# An antibody Fv against a Cytophagales glycoside hydrolase

The target was a glycoside hydrolase from Cytophagales: MARTYTGTPYRSGGTSTSGIDCSGLLYAAFNTVGLQMPRISWQQSEIGYEVEVDKVRPGDLLFFVPDKGKAGYISHTGIVTEVRSRADIRFIHASSSRGVREDNLFTDYFKGRFVKAVRPF

The starting Fv (chains H: and L:, each numbered sequentially; target residues unprefixed): VH: QVQLVQSGAEVKKPGASVKVSCKASGYTFTSHIMNWVRQAPGQGLEWMGWINILSGDTNYAQKVQGRVTMTADTSTSTAYMDLRSLRSDDTAVYYCARDGVRVKIPGYAVWGQGTTVTVSS VL: DIVMTQTPLSLSVTPGQPASISCKSSQSLLYEGYFNALYWYLQKPGQPPQLLIYKASNRFSGVPDRFSGSGSGTDFTLKISRVEAEDVGIYYCMQTKNRLDTFGQGTKVEIK

A model of the two together, with the target as the first chain:
Amino acid sequence: MARTYTGTPYRSGGTSTSGIDCSGLLYAAFNTVGLQMPRISWQQSEIGYEVEVDKVRPGDLLFFVPDKGKAGYISHTGIVTEVRSRADIRFIHASSSRGVREDNLFTDYFKGRFVKAVRPF
Amino acid sequence: QVQLVQSGAEVKKPGASVKVSCKASGYTFTSHIMNWVRQAPGQGLEWMGWINILSGDTNYAQKVQGRVTMTADTSTSTAYMDLRSLRSDDTAVYYCARDGVRVKIPGYAVWGQGTTVTVSS
Amino acid sequence: DIVMTQTPLSLSVTPGQPASISCKSSQSLLYEGYFNALYWYLQKPGQPPQLLIYKASNRFSGVPDRFSGSGSGTDFTLKISRVEAEDVGIYYCMQTKNRLDTFGQGTKVEIK
């Protein structure tokens, strides 16, 4: 479901193929399959339960902060699409610079900003 | 419940190294930052550094920069602090302390029991 | 580095009387306009430290309401409205705004 938004440009507050943001992607993707998802990313982080990174599976949610420091707020989210290995976990998200795309959790950028993984349902 | 259990007391000579372990249980290890804090006899608390468990990113206090390495093993949920080139003024109780989830930042809510390291000739 | 300065360094209190501890930081602890990254800990004799107050003014779970934190920016205060015998120990403020945490020197609270 989330892959149908690949290539969609980023738009703050968006939930459509003409523009979408990170929490909007989760909202749209899960509502498409009849599951109610909160609209705001920190609320999305509080549904379901936390899972260890070595236990994630497709459909789990990943949450990130904007900076590598200790302090932060959840500013970015994505949905796991594929677990290729212990060091390659793919997720789909709405990049502010490049629109909807898939990336690897274990790149330096994402792993340093990672907060938690949750299993929403 | 949430628990941090540290390795036992160590007696070392100047110039040696010590590696203190901190085994975590009862929470999602990869979602947190681990801090190391020491306390010399009769002295205040001195922060030594932190490690981001998932990414391996570290930040160390200037006083121990170059002599300390903090690591984690996610398969055993264990954090380690390795302090090299020990001096007599490294004699202290060493604590691991779990930070809260970065976005809530409730501070160091869970502490290990402490590991006494004595450095004497 | 953000320097944390506590006053007084020692406090002797009659049971049932109030106590007040000041913590001043060399830089503002207001994180990104969201909260003050200031924390208070109590270390009772022979124990690891325990969290009392987070984000300057929030009591941690299980902390009695006689403890209160206040302040913003660079000036913070911990108050104990009525000191009890179990409150004896060393109180520390700590900041975690930057990537490098720092503690104050500690304030020893005793019963006289």

All structures were predicted, and every effect on binding was estimated from those models rather than measured.

## Around the Lys70 loop

The first step put valine in place of H:Asp99 in CDR-H3 and glutamine in place of L:Thr96 in CDR-L3. The predicted effect was strongly negative. The aspartate had formed a salt bridge with Lys70, while the threonine only grazed Lys70 and Ala71. The variant could not be placed reliably, perhaps because Lys70 lost a countercharge or the longer glutamine crowded it.

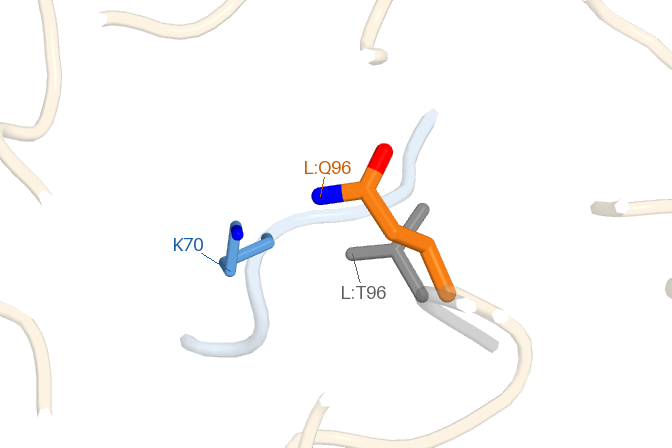
Glutamine (orange) in place of L:Thr96 (gray) near the target's Lys70 (blue), with the variant laid onto the earlier pose. Here and below, any dashes link polar atoms that lie close in one sampled model; the description keeps to bonds found in a majority of the models.

Alanine in place of H:Asp57 in CDR-H2, with asparagine in place of L:Arg99 in CDR-L3, was expected to hurt. Both original residues had lain at the fringe of the interface near Lys68. No dependable model of the complex emerged, and such faint contacts did not explain the decline.

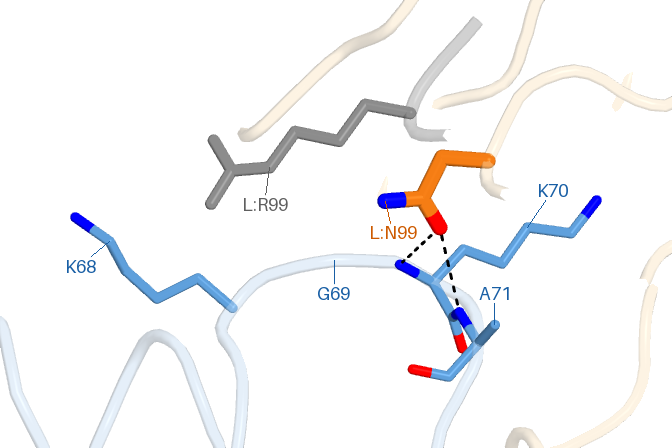
Asparagine in place of L:Arg99, beside target residues Lys68 to Ala71.

Phenylalanine in place of H:Trp50 in CDR-H2 and lysine in place of L:Tyr31 in CDR-L1 had a large negative predicted effect. The tryptophan had rested against Lys70, and the tyrosine had covered Ala71 and Gly72 while hydrogen-bonding to the Ala71 backbone. The new arrangement was uncertain, but shrinking one ring and removing the other may have left the loop poorly supported.

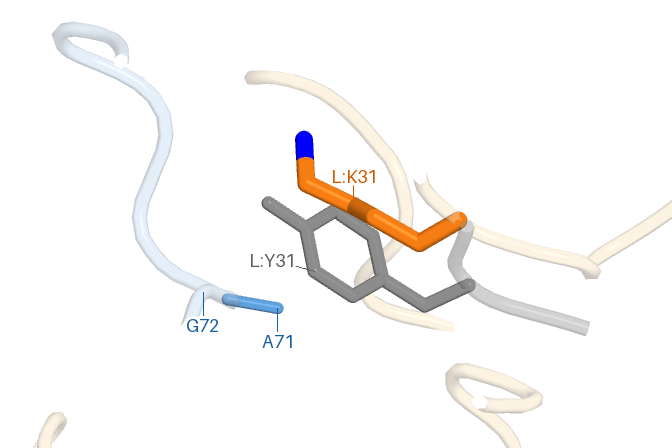
Lysine in place of L:Tyr31, with the target's Ala71 and Gly72.

## The flanks at Lys111, Tyr73 and Phe114

The next step combined glutamine in place of H:Ser55 in CDR-H2 with phenylalanine in place of L:Thr96, and was expected to hurt greatly. The serine had sat against Lys111 in a target helix, and the threonine at the edge of the Lys70 loop. Both replacements were bulkier, suggesting crowding, although no reliable structure showed it.

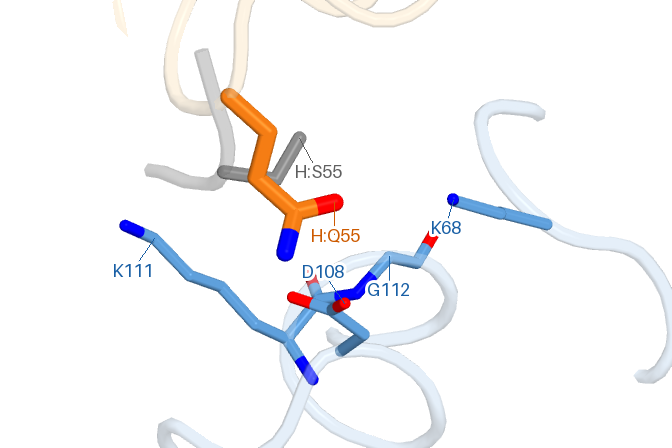
Glutamine in place of H:Ser55, near the target's Lys68, Asp108, Lys111 and Gly112.

Arginine in place of L:Tyr34 in CDR-L1 was expected to help, and this variant replaced the starting design as the baseline. Old and new side chains both lay against Tyr73. Arginine can pair its positive charge with an aromatic face, but the contacts alone did not explain the gain.

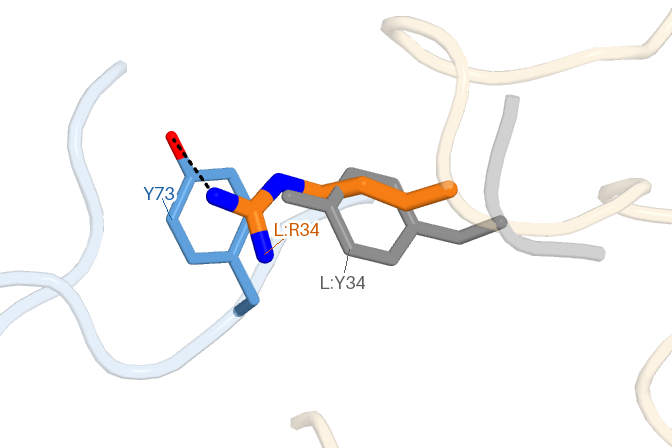
Arginine in place of L:Tyr34, beside the target's Tyr73.

For tryptophan in place of H:Leu54 in CDR-H2, together with lysine in place of H:Arg102 in CDR-H3, the predicted effect was sharply negative. The leucine had fitted a hydrophobic patch of Val53, Phe106 and Phe114, while the arginine touched Val115 and hydrogen-bonded to the Phe114 backbone. The variant found no convincing orientation. Tryptophan may have been too large, or lysine a poor substitute for the branched guanidinium group.

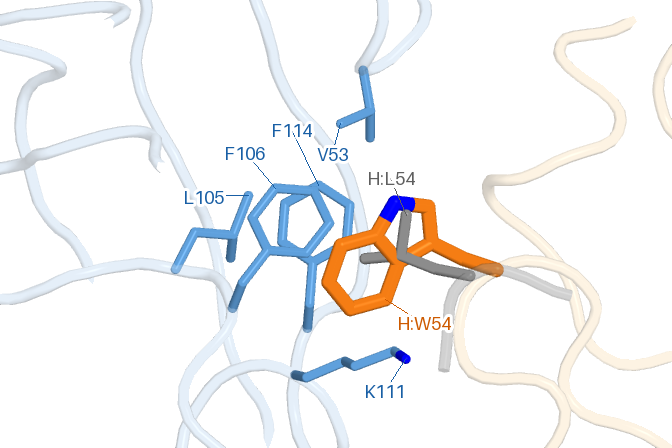
Tryptophan in place of H:Leu54, among the target's Val53, Leu105, Phe106, Lys111 and Phe114.

Glutamate in place of L:Tyr31, tried alone, was expected to hurt severely. The tyrosine had spanned Ala71, Gly72 and Tyr73 and bonded to the Ala71 backbone; the glutamate's contacts could not be established. Like lysine earlier, it probably could not reproduce the fit of a flat, hydroxyl-bearing ring.

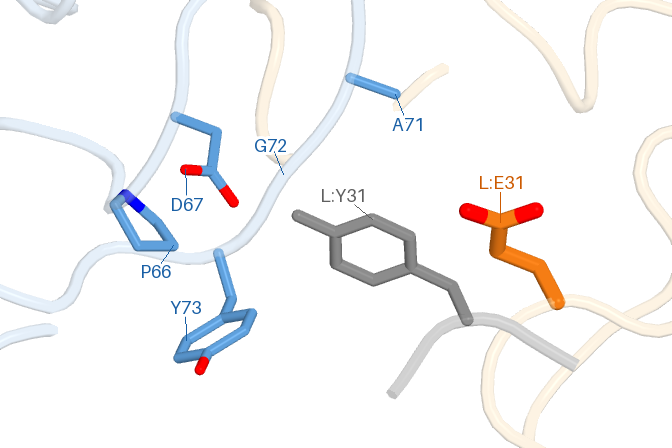
Glutamate in place of L:Tyr31, with the target's Pro66, Asp67 and Ala71 to Tyr73.

## The edge at Glu52

With valine in place of H:Thr30 in CDR-H1, the predicted effect was roughly neutral, and the baseline stood. The threonine had hydrogen-bonded to Glu52, whereas valine made no lasting contact. The H:Phe29 backbone bond to Glu52 and the H:Ser31 contact with Lys116 also disappeared, suggesting that these interactions contributed little.

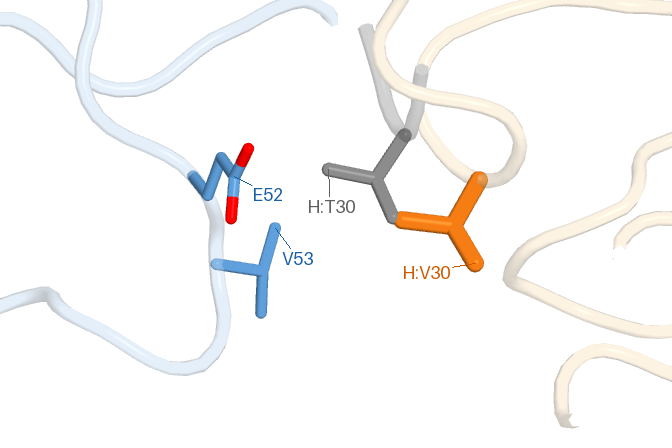
Valine in place of H:Thr30, near the target's Glu52 and Val53.

## Along the stretch from Val65 to Tyr73

Glycine in place of H:Val103 and asparagine in place of H:Tyr108, both in CDR-H3, had a positive predicted effect and were carried forward. Glycine largely gave up the valine's contacts with Tyr73 and Val115, while asparagine preserved a hydrogen bond to Lys70. Meanwhile H:Arg102 gained bonds to the backbone of Asp67, Gly69 and Gly112. Smaller residues may have let the arginine settle more favorably, though neither mutation could be credited separately.

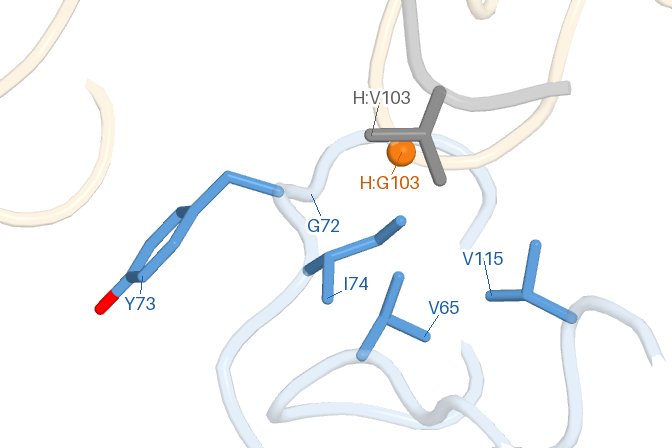
Glycine in place of H:Val103, amid the target's Val65, Gly72, Tyr73, Ile74 and Val115.

Phenylalanine in place of L:Ala37 in CDR-L1 came with glutamate in place of L:Arg99. The pair was expected to hurt considerably. Phenylalanine met Ala71 more fully than alanine had, and glutamate touched Gly69 where arginine had touched Lys68. Hydrogen bonds from H:Asn108 to Lys70 and L:Tyr31 to Ala71 were lost, possibly because added bulk or reversed charge displaced the loop.

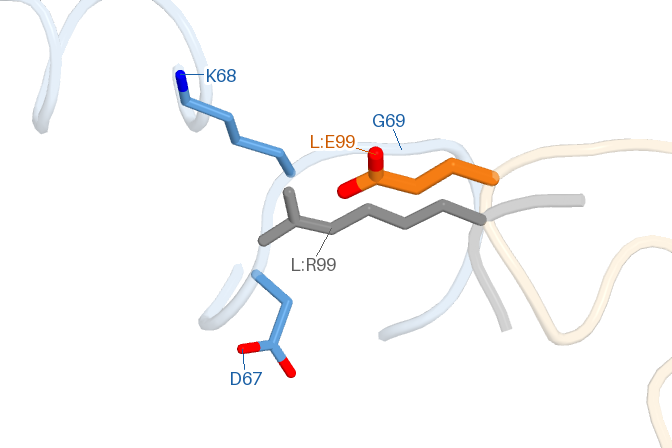
Glutamate in place of L:Arg99, beside the target's Asp67, Lys68 and Gly69.

The predicted effect of alanine in place of L:Phe35 in CDR-L1 was negative. The ring had lain across Gly72 and Tyr73, whereas alanine scarcely reached Tyr73. Despite new heavy-chain contacts, L:Tyr31 and L:Glu32 lost interactions with Tyr73, and H:Asn108 its bond to Lys70. The ring thus seemed to support its neighbors.

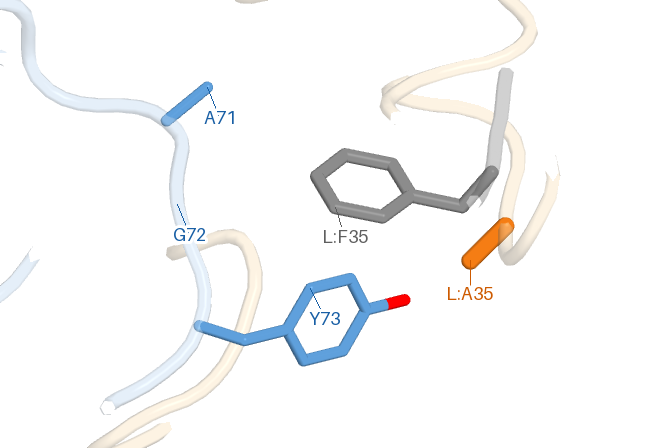
Alanine in place of L:Phe35, with the target's Ala71, Gly72 and Tyr73.

Lysine in place of H:Arg102, now paired with glycine in place of L:Arg34, was expected to hurt badly. H:Arg102 had bonded to the backbone of Asp67, Lys68, Gly69, Gly112 and Phe114. Lysine instead lay by Val115 and Lys116 and formed a salt bridge with Glu50, apparently a poor exchange. However, glycine also abandoned Tyr73, to which L:Arg34 had by then formed a hydrogen bond, so either mutation could have been responsible.

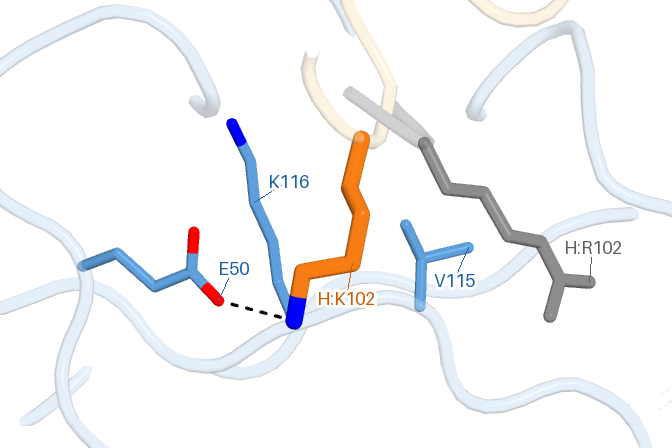
Lysine in place of H:Arg102 near the target's Glu50, Val115 and Lys116, with the old binder laid onto the new pose.

## Toward Glu50 and Glu46

Arginine in place of H:Ser31 and phenylalanine in place of H:Ile33, both in CDR-H1, were together expected to help and entered the baseline. Serine had touched only Lys116; arginine also reached Val115 and formed a salt bridge with Glu50. Phenylalanine kept the isoleucine's contact with Lys70 and extended it to Gly69. These gains presumably outweighed the arginine's closeness to the like-charged Lys116 and the loss of hydrogen bonds from H:Thr28 and H:Thr30.

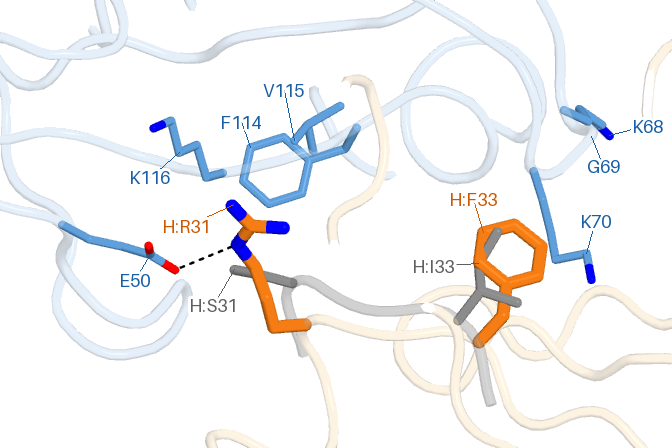
Arginine in place of H:Ser31 and phenylalanine in place of H:Ile33, with the target's Glu50, Gly69, Lys70, Val115 and Lys116.

Histidine in place of H:Lys104 in CDR-H3 was tried with methionine in place of L:Arg34, and the predicted effect was strongly negative. Histidine touched Trp42 but forfeited the lysine's salt bridge to Glu46. Methionine stayed against Tyr73 without the arginine's hydrogen bond. L:Glu32 also lost its bond to Tyr73 and L:Arg99 its bridge to Asp67, suggesting that packing could not replace these polar pairings.

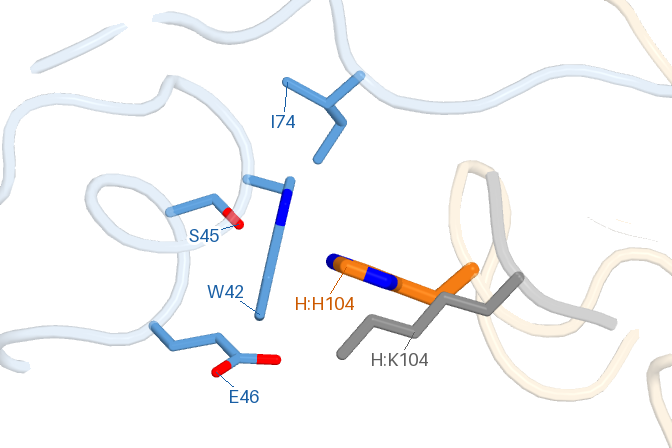
Histidine in place of H:Lys104, near the target's Trp42, Ser45, Glu46 and Ile74.

## The interface as a whole

The best design carried H:Arg31, H:Phe33, H:Gly103, H:Asn108 and L:Arg34. Their combined predicted effect was strongly positive relative to the start, with moderate confidence in the modelled interface.

Its sequence was: VH: QVQLVQSGAEVKKPGASVKVSCKASGYTFTRHFMNWVRQAPGQGLEWMGWINILSGDTNYAQKVQGRVTMTADTSTSTAYMDLRSLRSDDTAVYYCARDGVRGKIPGNAVWGQGTTVTVSS VL: DIVMTQTPLSLSVTPGQPASISCKSSQSLLYEGRFNALYWYLQKPGQPPQLLIYKASNRFSGVPDRFSGSGSGTDFTLKISRVEAEDVGIYYCMQTKNRLDTFGQGTKVEIK

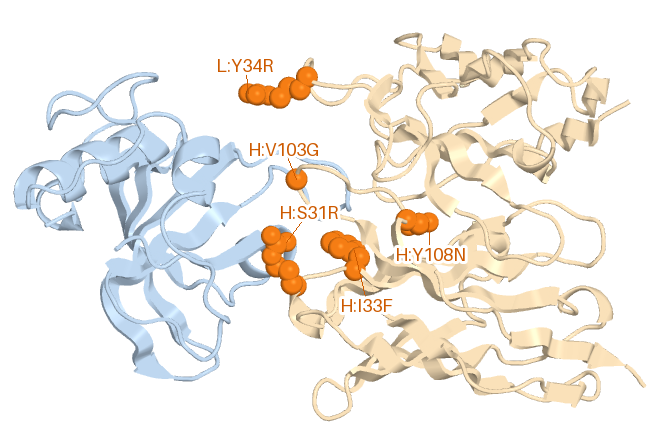
The final complex, with the target pale blue, the binder pale orange and side chains differing from the start as orange spheres.

The predictions favored surrounding Lys70 with acidic, polar and aromatic side chains: H:Asp99 and L:Asp101, H:Asn35 and H:Asn108, and H:Trp50 and H:Phe33. Single mutations gave the clearest support to the rings of L:Tyr31 and L:Phe35 along Ala71 to Tyr73, and to L:Arg34 beside Tyr73. Paired mutations pointed less directly to H:Arg102 for target backbone bonds, a small neighbor in H:Gly103, and the positive charges of H:Arg31 and H:Lys104 opposite Glu50 and Glu46.

The models disfavored replacing L:Tyr31 with a charged residue or trimming L:Phe35. More tentatively, they argued against enlarging H:Leu54, H:Ser55, L:Ala37 or L:Thr96, removing the positive charge of L:Arg99, or treating lysine as equivalent to H:Arg102.